A tryptophan on a loop of the target, a histidine phosphatase family protein, sat beside a pocket lined with arginines and histidines. A 74-residue minibinder was modelled against this site and altered stepwise, each variant being built on the best design so far, the template. All structures, and all gains or losses in binding described here, were computational estimates rather than measurements.

Target sequence: MMARAGAGPLRRLVVLRHAKSAWPTGVPDHERPLAPRGRRDAPAAGRALAEADCLPDLALCSTAVRARQTWELAAEQWGTPPPVRLDERLYGADVPELLDAVREVPDQVRTLLLIGHNPGLEELVLELAGDGLDDALDEVRTKFPTSAVAILAWHGGSWQELAPGTALLTDVTVPRGKKH

Starting binder: GLSPEELEEIAAQAKRHPRYLETYEALFDRLEVAEDLQRDLLRIAADSDLDNDEEFAAQVPFFLSAIEEYDRAQ

The predicted pose of the binder on its target:
Amino acid sequence: MMARAGAGPLRRLVVLRHAKSAWPTGVPDHERPLAPRGRRDAPAAGRALAEADCLPDLALCSTAVRARQTWELAAEQWGTPPPVRLDERLYGADVPELLDAVREVPDQVRTLLLIGHNPGLEELVLELAGDGLDDALDEVRTKFPTSAVAILAWHGGSWQELAPGTALLTDVTVPRGKKH
Amino acid sequence: GLSPEELEEIAAQAKRHPRYLETYEALFDRLEVAEDLQRDLLRIAADSDLDNDEEFAAQVPFFLSAIEEYDRAQ
């Protein structure tokens, strides 16, 4: 039931839902950009990861414009951003599709950032977490809104080993930027 | 398509019901939206993050336009 400890190196999966997006008429969903609030919140998400000492070694990001913009604005908050892989499979992905992409990540990656969409991200967090600190699980069950960050900690020799119930949900935050 | 009165009722229902996805499911069923399009539109709607009825009202024309474009392409 509990997330396993001591079976390989510590790894973190950081799950970031893209920031608040606009709904312009005549624009395909894949091309919808961030709204002004999202452009403030994405940098706040980047700062939250730095404050949590959870900067990624690699990012996997949906090809949707709103996800790419979230990545770019968050990564601007860091000194040397890691490589990012844009992956079409993450656009509107369900849990199996998300796991397939995550399990392909090279084993030298210790902290992976996954930027995508609901409901798949919310479901993935709840599926992978065997337990959670404080109220984190209840927070995700209630709502995993735009810009929300969930940090899943687990031990394993390979990303192929990541499976339902193997991680501990250590942090859930919903960074918001200040309106000027 | 939908009449102005039907659009007003959908907006009013959304204001009373914070889970807008159920509103979209009923709308697409009533409009007899093709199954493949309905699945795509519901996936898009499920990824919405609406704080209030003004945002919902701004979102509805997006979906109606997508349905109209699909019907034109048939």
């Amino acid at each position: 039931m509990m997330a396993r400890a001591g079976a390989g190196p510590l790894r973190r999966l950081v799950v970031l839902r893209h920031a608040k997006s606009a709904w312009p008429t005549g624009v395909p969903d894949h091309e919808r950009p961030l709204a002004p609030r999202g452009r403030r919140d994405a940098p706040a998400a980047g700062r939250a990861l730095a404050e949590a000492d959870c900067l990624p070694d690699l990012a996997l990001c949906s090809t949707a414009v709103r996800a790419r913009q979230t990545w770019e604005l968050a990564a601007e908050q860091w000194g040397t951003p890691p490589p990012v892989r844009l992956d079409e499979r993450l656009y509107g992905a369900d849990v199996p599709e998300l796991l397939d992409a995550v399990r392909e990540v090279p084993d030298q990656v210790r902290t992976l950032l996954l930027i995508g969409h609901n409901p798949g991200l919310e479901e993935l967090v709840l599926e992978l977490a065997g337990d959670g600190l404080d109220d984190a699980l209840d927070e995700v069950r209630t709502k995993f809104p735009t810009s929300a960050v969930a940090i899943l900690a687990w031990h394993g020799g390979s990303w192929q080993e990541l499976a339902p119930g193997t991680a501990l949900l250590t942090d859930v935050t919903v960074p918001r930027g200040k309106k000027h | 398509g939908l009449s102005p009165e039907e659009l007003e009722e959908i907006a009013a229902q959304a204001k009373r019901h914070p889970r807008y996805l159920e509103t979209y499911e009923a709308l697409f069923d009533r409009l007899e939206v093709a199954e493949d399009l309905q699945r795509d539109l519901l996936r898009i709607a499920a990824d919405s993050d609406l704080d209030n009825d003004e945002e919902f009202a701004a979102q509805v024309p997006f979906f109606l336009s997508a349905i109209e474009e699909y019907d034109r392409a048939q």

The loop between the binder's second and third helices faced the pocket. There, binder D47 formed salt bridges with target R17 and R66, D49 with target K143, and D51 with target K20 and R37. Binder I44, S48, Q59, F62 and F63 gathered around the tryptophan, W23.

The first variant carried A14R in helix 1, and its predicted affinity improved. Neither the alanine nor the arginine held a steady contact with the target, although binder S65 now rested against target T25. The contacts did not clearly explain the gain. This variant became the template.

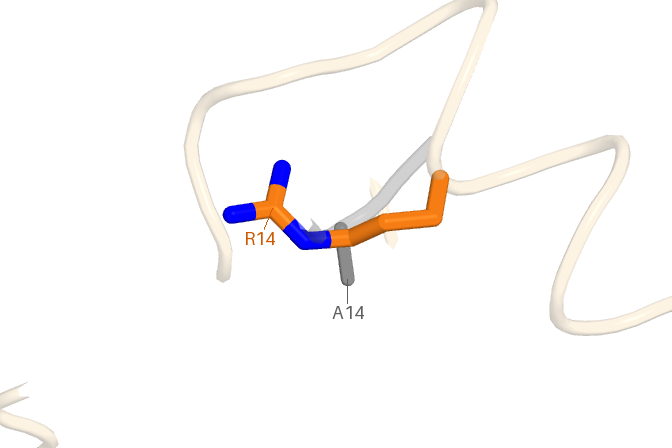
A14R is shown with the old side chain gray and the new one orange; target residues, blue in close-ups, were too distant to draw here. The close-ups each come from a single predicted structure, whose polar contacts are dashed; only those that persist from model to model count as bonds in the text.

With Q59F in helix 3, binding was expected to decrease relative to the template. Both side chains lay against target W23. Elsewhere a few packing contacts appeared, but binder S48 lost its backbone hydrogen bond to target R17, and D49 lost its links to target K20 and K143. The ring may have unsettled the neighbouring binder loop, and glutamine was retained.

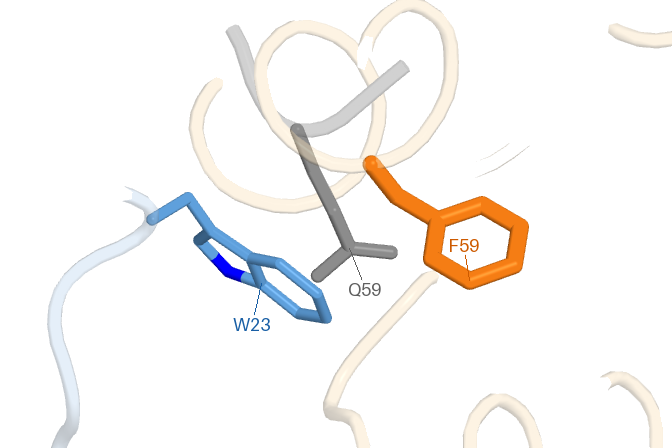
Q59F is shown beside target W23.

The helix 3 combination E55N/Q59A/F62L was predicted to be strongly affinity-reducing. In the template, E55 paired with target K20, Q59 touched W23, and F62 lay against W23, D29 and R32. The variant could not be placed reliably on the target. Removing a charge while trimming two packing residues probably cost too much, though no single change could be blamed.

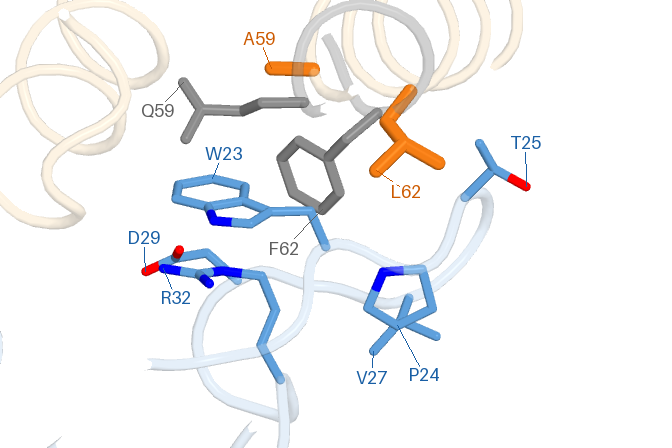
F62L and Q59A are overlaid on the template's pose near target W23, D29 and R32.

The loop change S48D was computed to give a much worse binder. Serine had nestled against target W23 while its backbone hydrogen-bonded to target R17; with aspartate, no dependable binding mode emerged. Although the pocket was basic, a larger, charged group may have fitted poorly so close to the tryptophan ring.

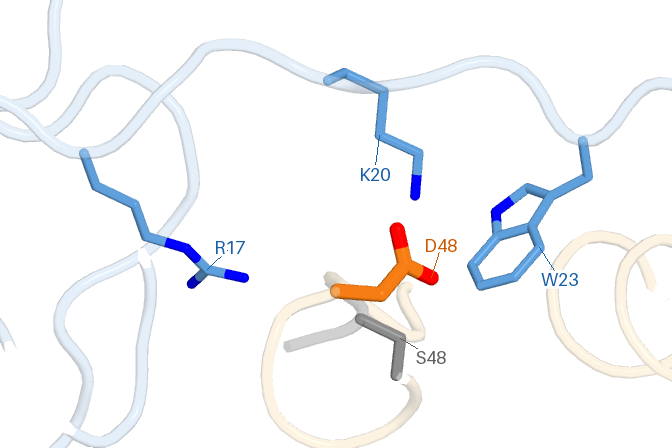
S48D is shown with target R17, K20 and W23.

With R43L/D47N/F62M, modelled affinity fell sharply. Binder R43 had only grazed target Y91 and G92, whereas D47 had supplemented its salt bridges with hydrogen bonds to target H18, H117 and N118. Asparagine lacks the charge for those salt bridges, and methionine lacks the ring that F62 offered W23. Either loss could explain why the variant had no well-defined position.

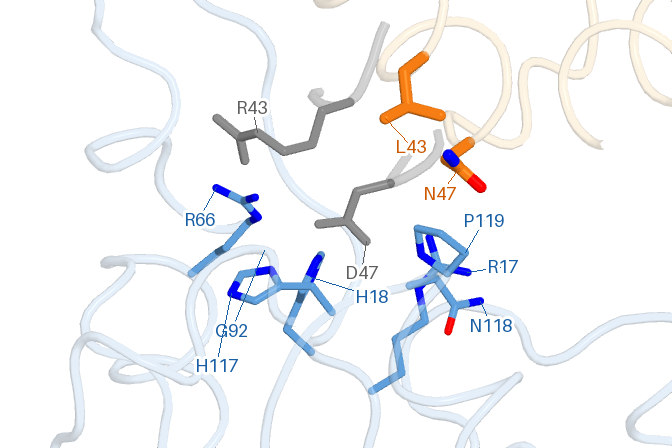
D47N and R43L are overlaid on the template's pose near target R17, H18, R66, G92 and H117.

As for I44M/A46G/F63H, the binder ended up with far weaker predicted binding. In helix 2, I44 had contacted target W23 and D29, and A46 had brushed N118 and P119; F63 met W23 from helix 3. The new complex was too uncertain to interpret. Glycine may have loosened the helix, or the other changes may have disturbed the nonpolar surface around the tryptophan.

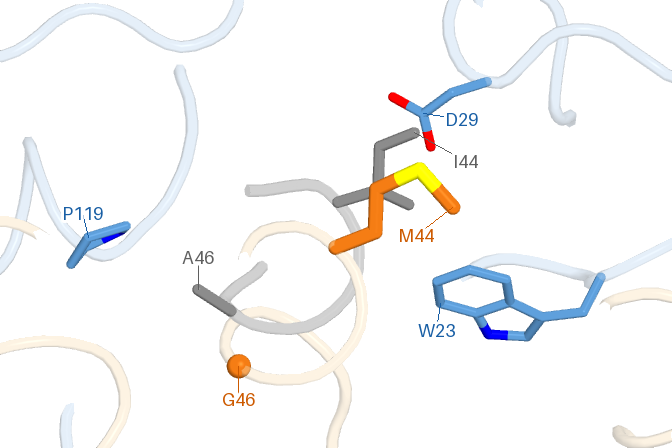
I44M and A46G are overlaid on the template's pose beside target W23, D29 and P119.

Predicted affinity for L50F/F62I/F63R was badly compromised. Binder loop residue L50 had made only glancing contact with target K143, while both phenylalanines had leaned on W23. No convincing arrangement was found, plausibly because a branched side chain and a charged one were poor substitutes for the aromatic pair.

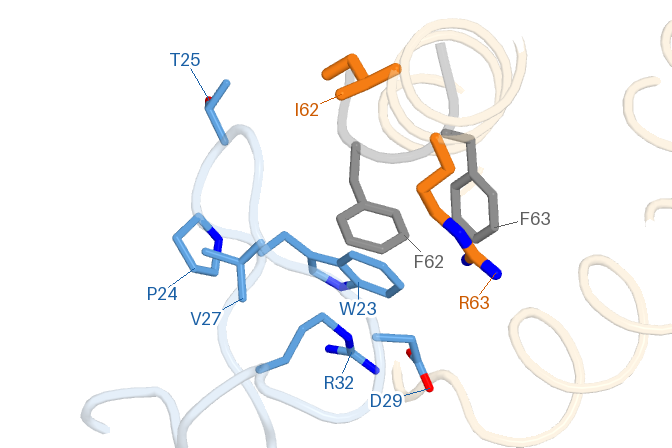
F62I and F63R are shown near target W23, D29 and R32.

Once A46T/F62V/F63M was introduced, binding was expected to drop far below the template's. The same rings were removed from beside target W23, and threonine added bulk near target N118 and P119. The binder's placement became uncertain. Lost aromatic packing was one possible cause; another was that threonine and valine, which branch close to the backbone, suit helices poorly.

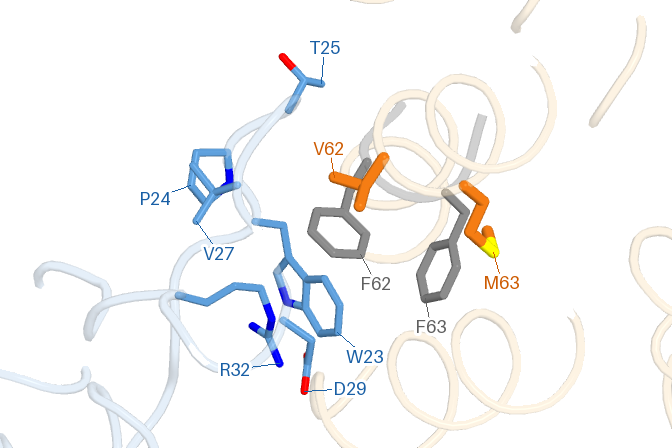
F62V and F63M are overlaid on the template's pose near target W23, D29 and R32.

L2F/A45F/P61A was predicted to enhance affinity. Position 2, near the binder's N terminus, and position 45, in helix 2, had no stable target contact before or after, and position 61 still just skimmed target T25. Binder E9 gained packing with target P119 and A58 with W23, while F63 left W23, and the links from S48 to target R17 and D51 to target K143 disappeared. Replacing proline may have steadied helix 3, but that change was never isolated. All three entered the template.

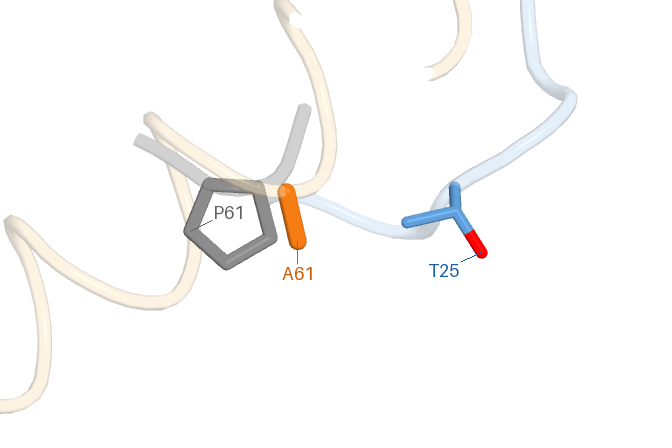
P61A is shown beside target T25.

D49N, in the binder loop, gave what was predicted to be a far poorer binder. The aspartate had formed a salt bridge with target K143, hydrogen-bonded to K20 and T146, and touched P145. Asparagine has nearly the same shape, yet the variant found no reliable fit, which suggested that the negative charge itself mattered.

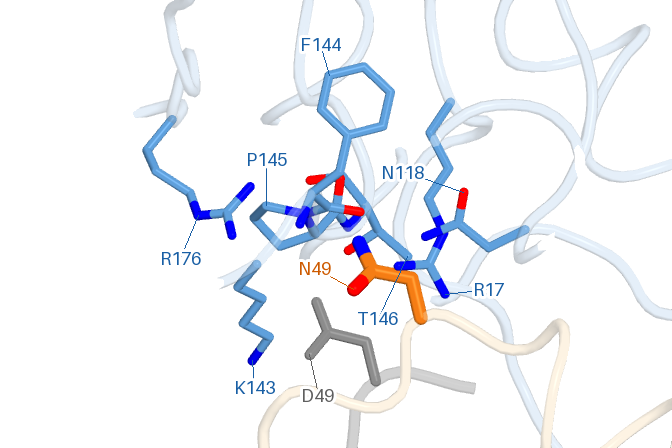
D49N is overlaid on the template's pose near target R17, K143, P145 and T146.

With L7R/H17R/A58E, computed affinity rose substantially. In helix 1, L7 had lacked a steady partner, but R7 formed a salt bridge with target E139. Binder position 17 remained without a lasting contact, and E58 touched target W23 more lightly than alanine had. Binder D49 also gained a salt bridge to target R17 and gave up a hydrogen bond to T146. The new charge pairs offered a likely explanation, though the credit belonged to the whole set, which was carried forward.

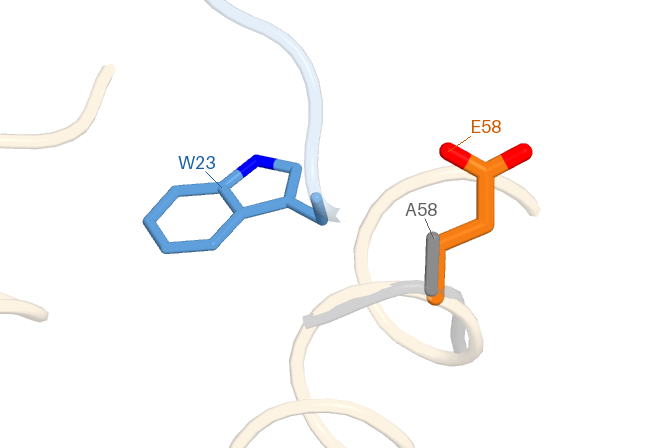
A58E is shown beside target W23.

As for R7K/R43K/S48L, the variant was expected to bind much less well. Binder R7 had paired with target E139, R43 had no persistent contact, and S48 adjoined target W23. The lysines preserved charge, so crowding by leucine was a reasonable suspicion, consistent with S48D, but there was no trustworthy complex in which to check it.

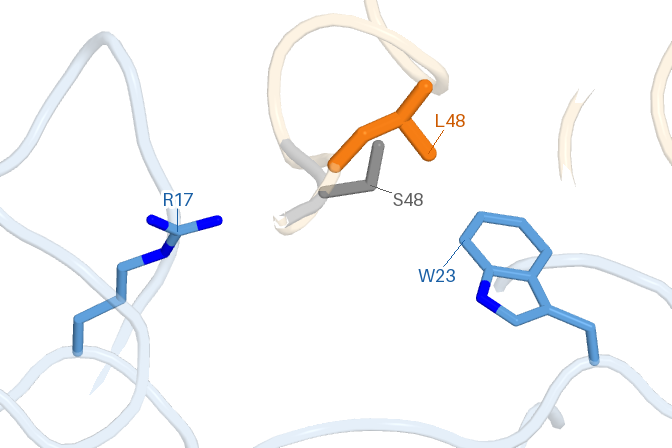
S48L is shown with target R17 and W23.

For Q59I, predicted affinity was severely impaired. Isoleucine still met target W23, but the binder shifted. Its D40 and R43 reached target D29 and Y91, respectively, while S48 left W23 and D49 lost its bonds to target R17 and K20. As with Q59F, a nonpolar replacement seemed to keep the local contact at the loop's expense.

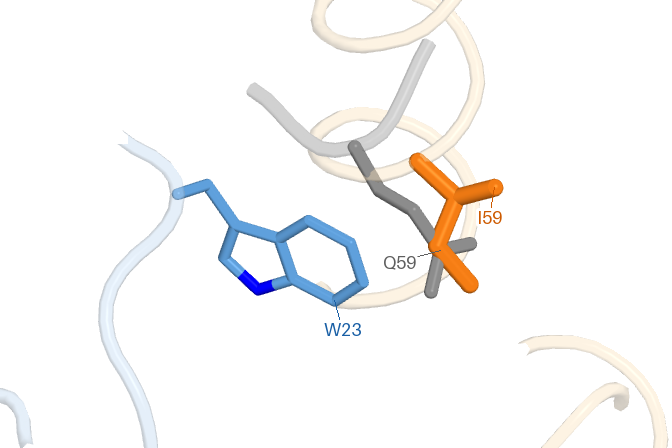
Q59I is shown beside target W23.

With A61L/F62Y/S65P in helix 3, binding was expected to decrease greatly. Binder A61 had lain at the edge of target T25, F62 against W23, D29 and R32, and S65 against T25, with a hydrogen bond to the G26 backbone. The variant's position was unresolved. Proline cannot donate that bond and tends to distort helices, although the added leucine bulk or tyrosine hydroxyl may also have interfered.

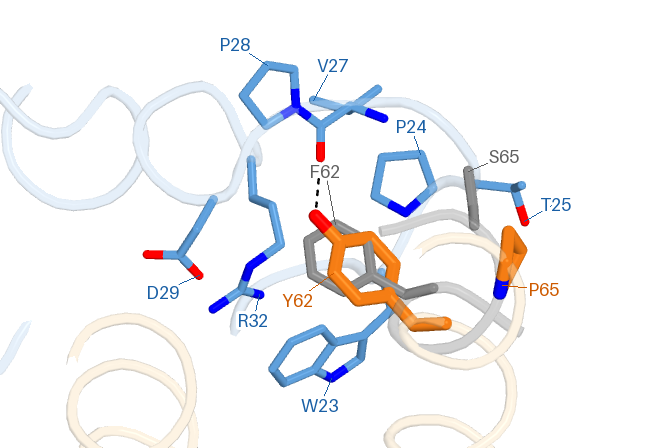
F62Y and S65P are shown near target W23, T25, G26, D29 and R32.

E9R/R14F/Q59W was estimated to reduce affinity markedly. In this template, binder E9 paired with target R37, R14 hydrogen-bonded to the backbone of target T142, and Q59 contacted W23. No credible complex emerged. Charge repulsion, a lost hydrogen bond and an oversized ring were all possible contributors.

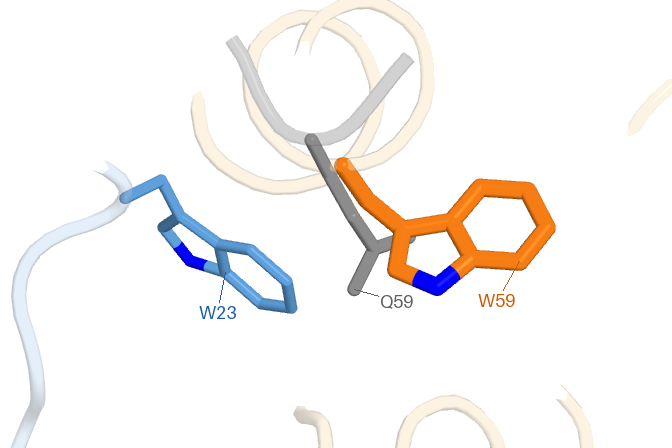
Q59W is shown beside target W23.

E55A, in helix 3, was modelled as a much weaker binder. Glutamate had formed a salt bridge with target K20 while both hydrogen-bonding to and lying against W23. Alanine kept none of these contacts, and binder D47 lost its backbone bond to target R17. New contacts from binder D49 to T146 and E58 to W23 apparently could not replace a long acidic side chain serving both partners.

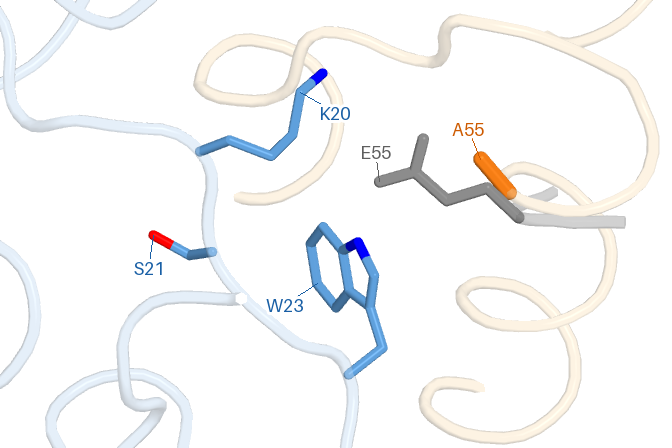
E55A is shown with target K20, S21 and W23.

The best design overall combined L2F/L7R/A14R/H17R/A45F/A58E/P61A. It was predicted to bind far better than the starting binder, and its interface was modelled with confidence.

Final binder: GFSPEEREEIAAQRKRRPRYLETYEALFDRLEVAEDLQRDLLRIFADSDLDNDEEFAEQVAFFLSAIEEYDRAQ

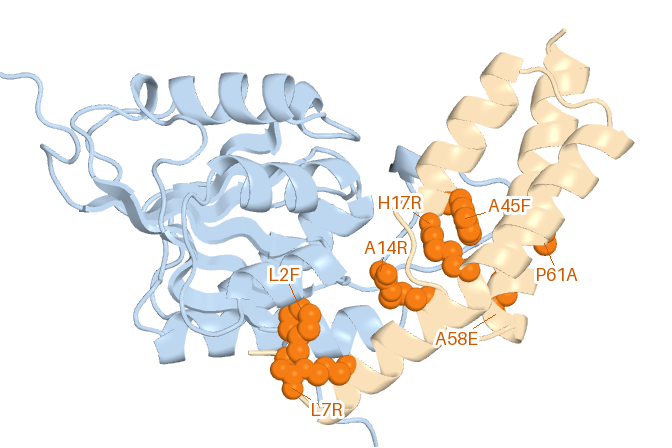
The final complex is shown with the target pale blue, the binder pale orange and the side chains that differ from the start as orange spheres.

Taken together, the predictions favored an acidic binder loop facing the basic pocket: D47 against target R17, R66, H18 and H117, D49 against R17 and K143, and D51 against K20 and R37. Around target W23 they favored a small serine at binder position 48, glutamate at 55 and glutamine at 59, with nonpolar I44 and aromatic F62 alongside and S65 bonding to target G26. Single changes supported the choices at 48, 49, 55 and 59; the others rested on contacts or combined changes.

The favored design also engaged the target through its N-terminal region, with F2 against target V172 and V174, I10 against K143 and P145, R14 bonding to T142, and E6, R7 and E9 paired with target R176, E139 and R37. The predictions argued against neutralizing the interface acids, enlarging position 48, making position 59 hydrophobic and, less certainly, replacing F62.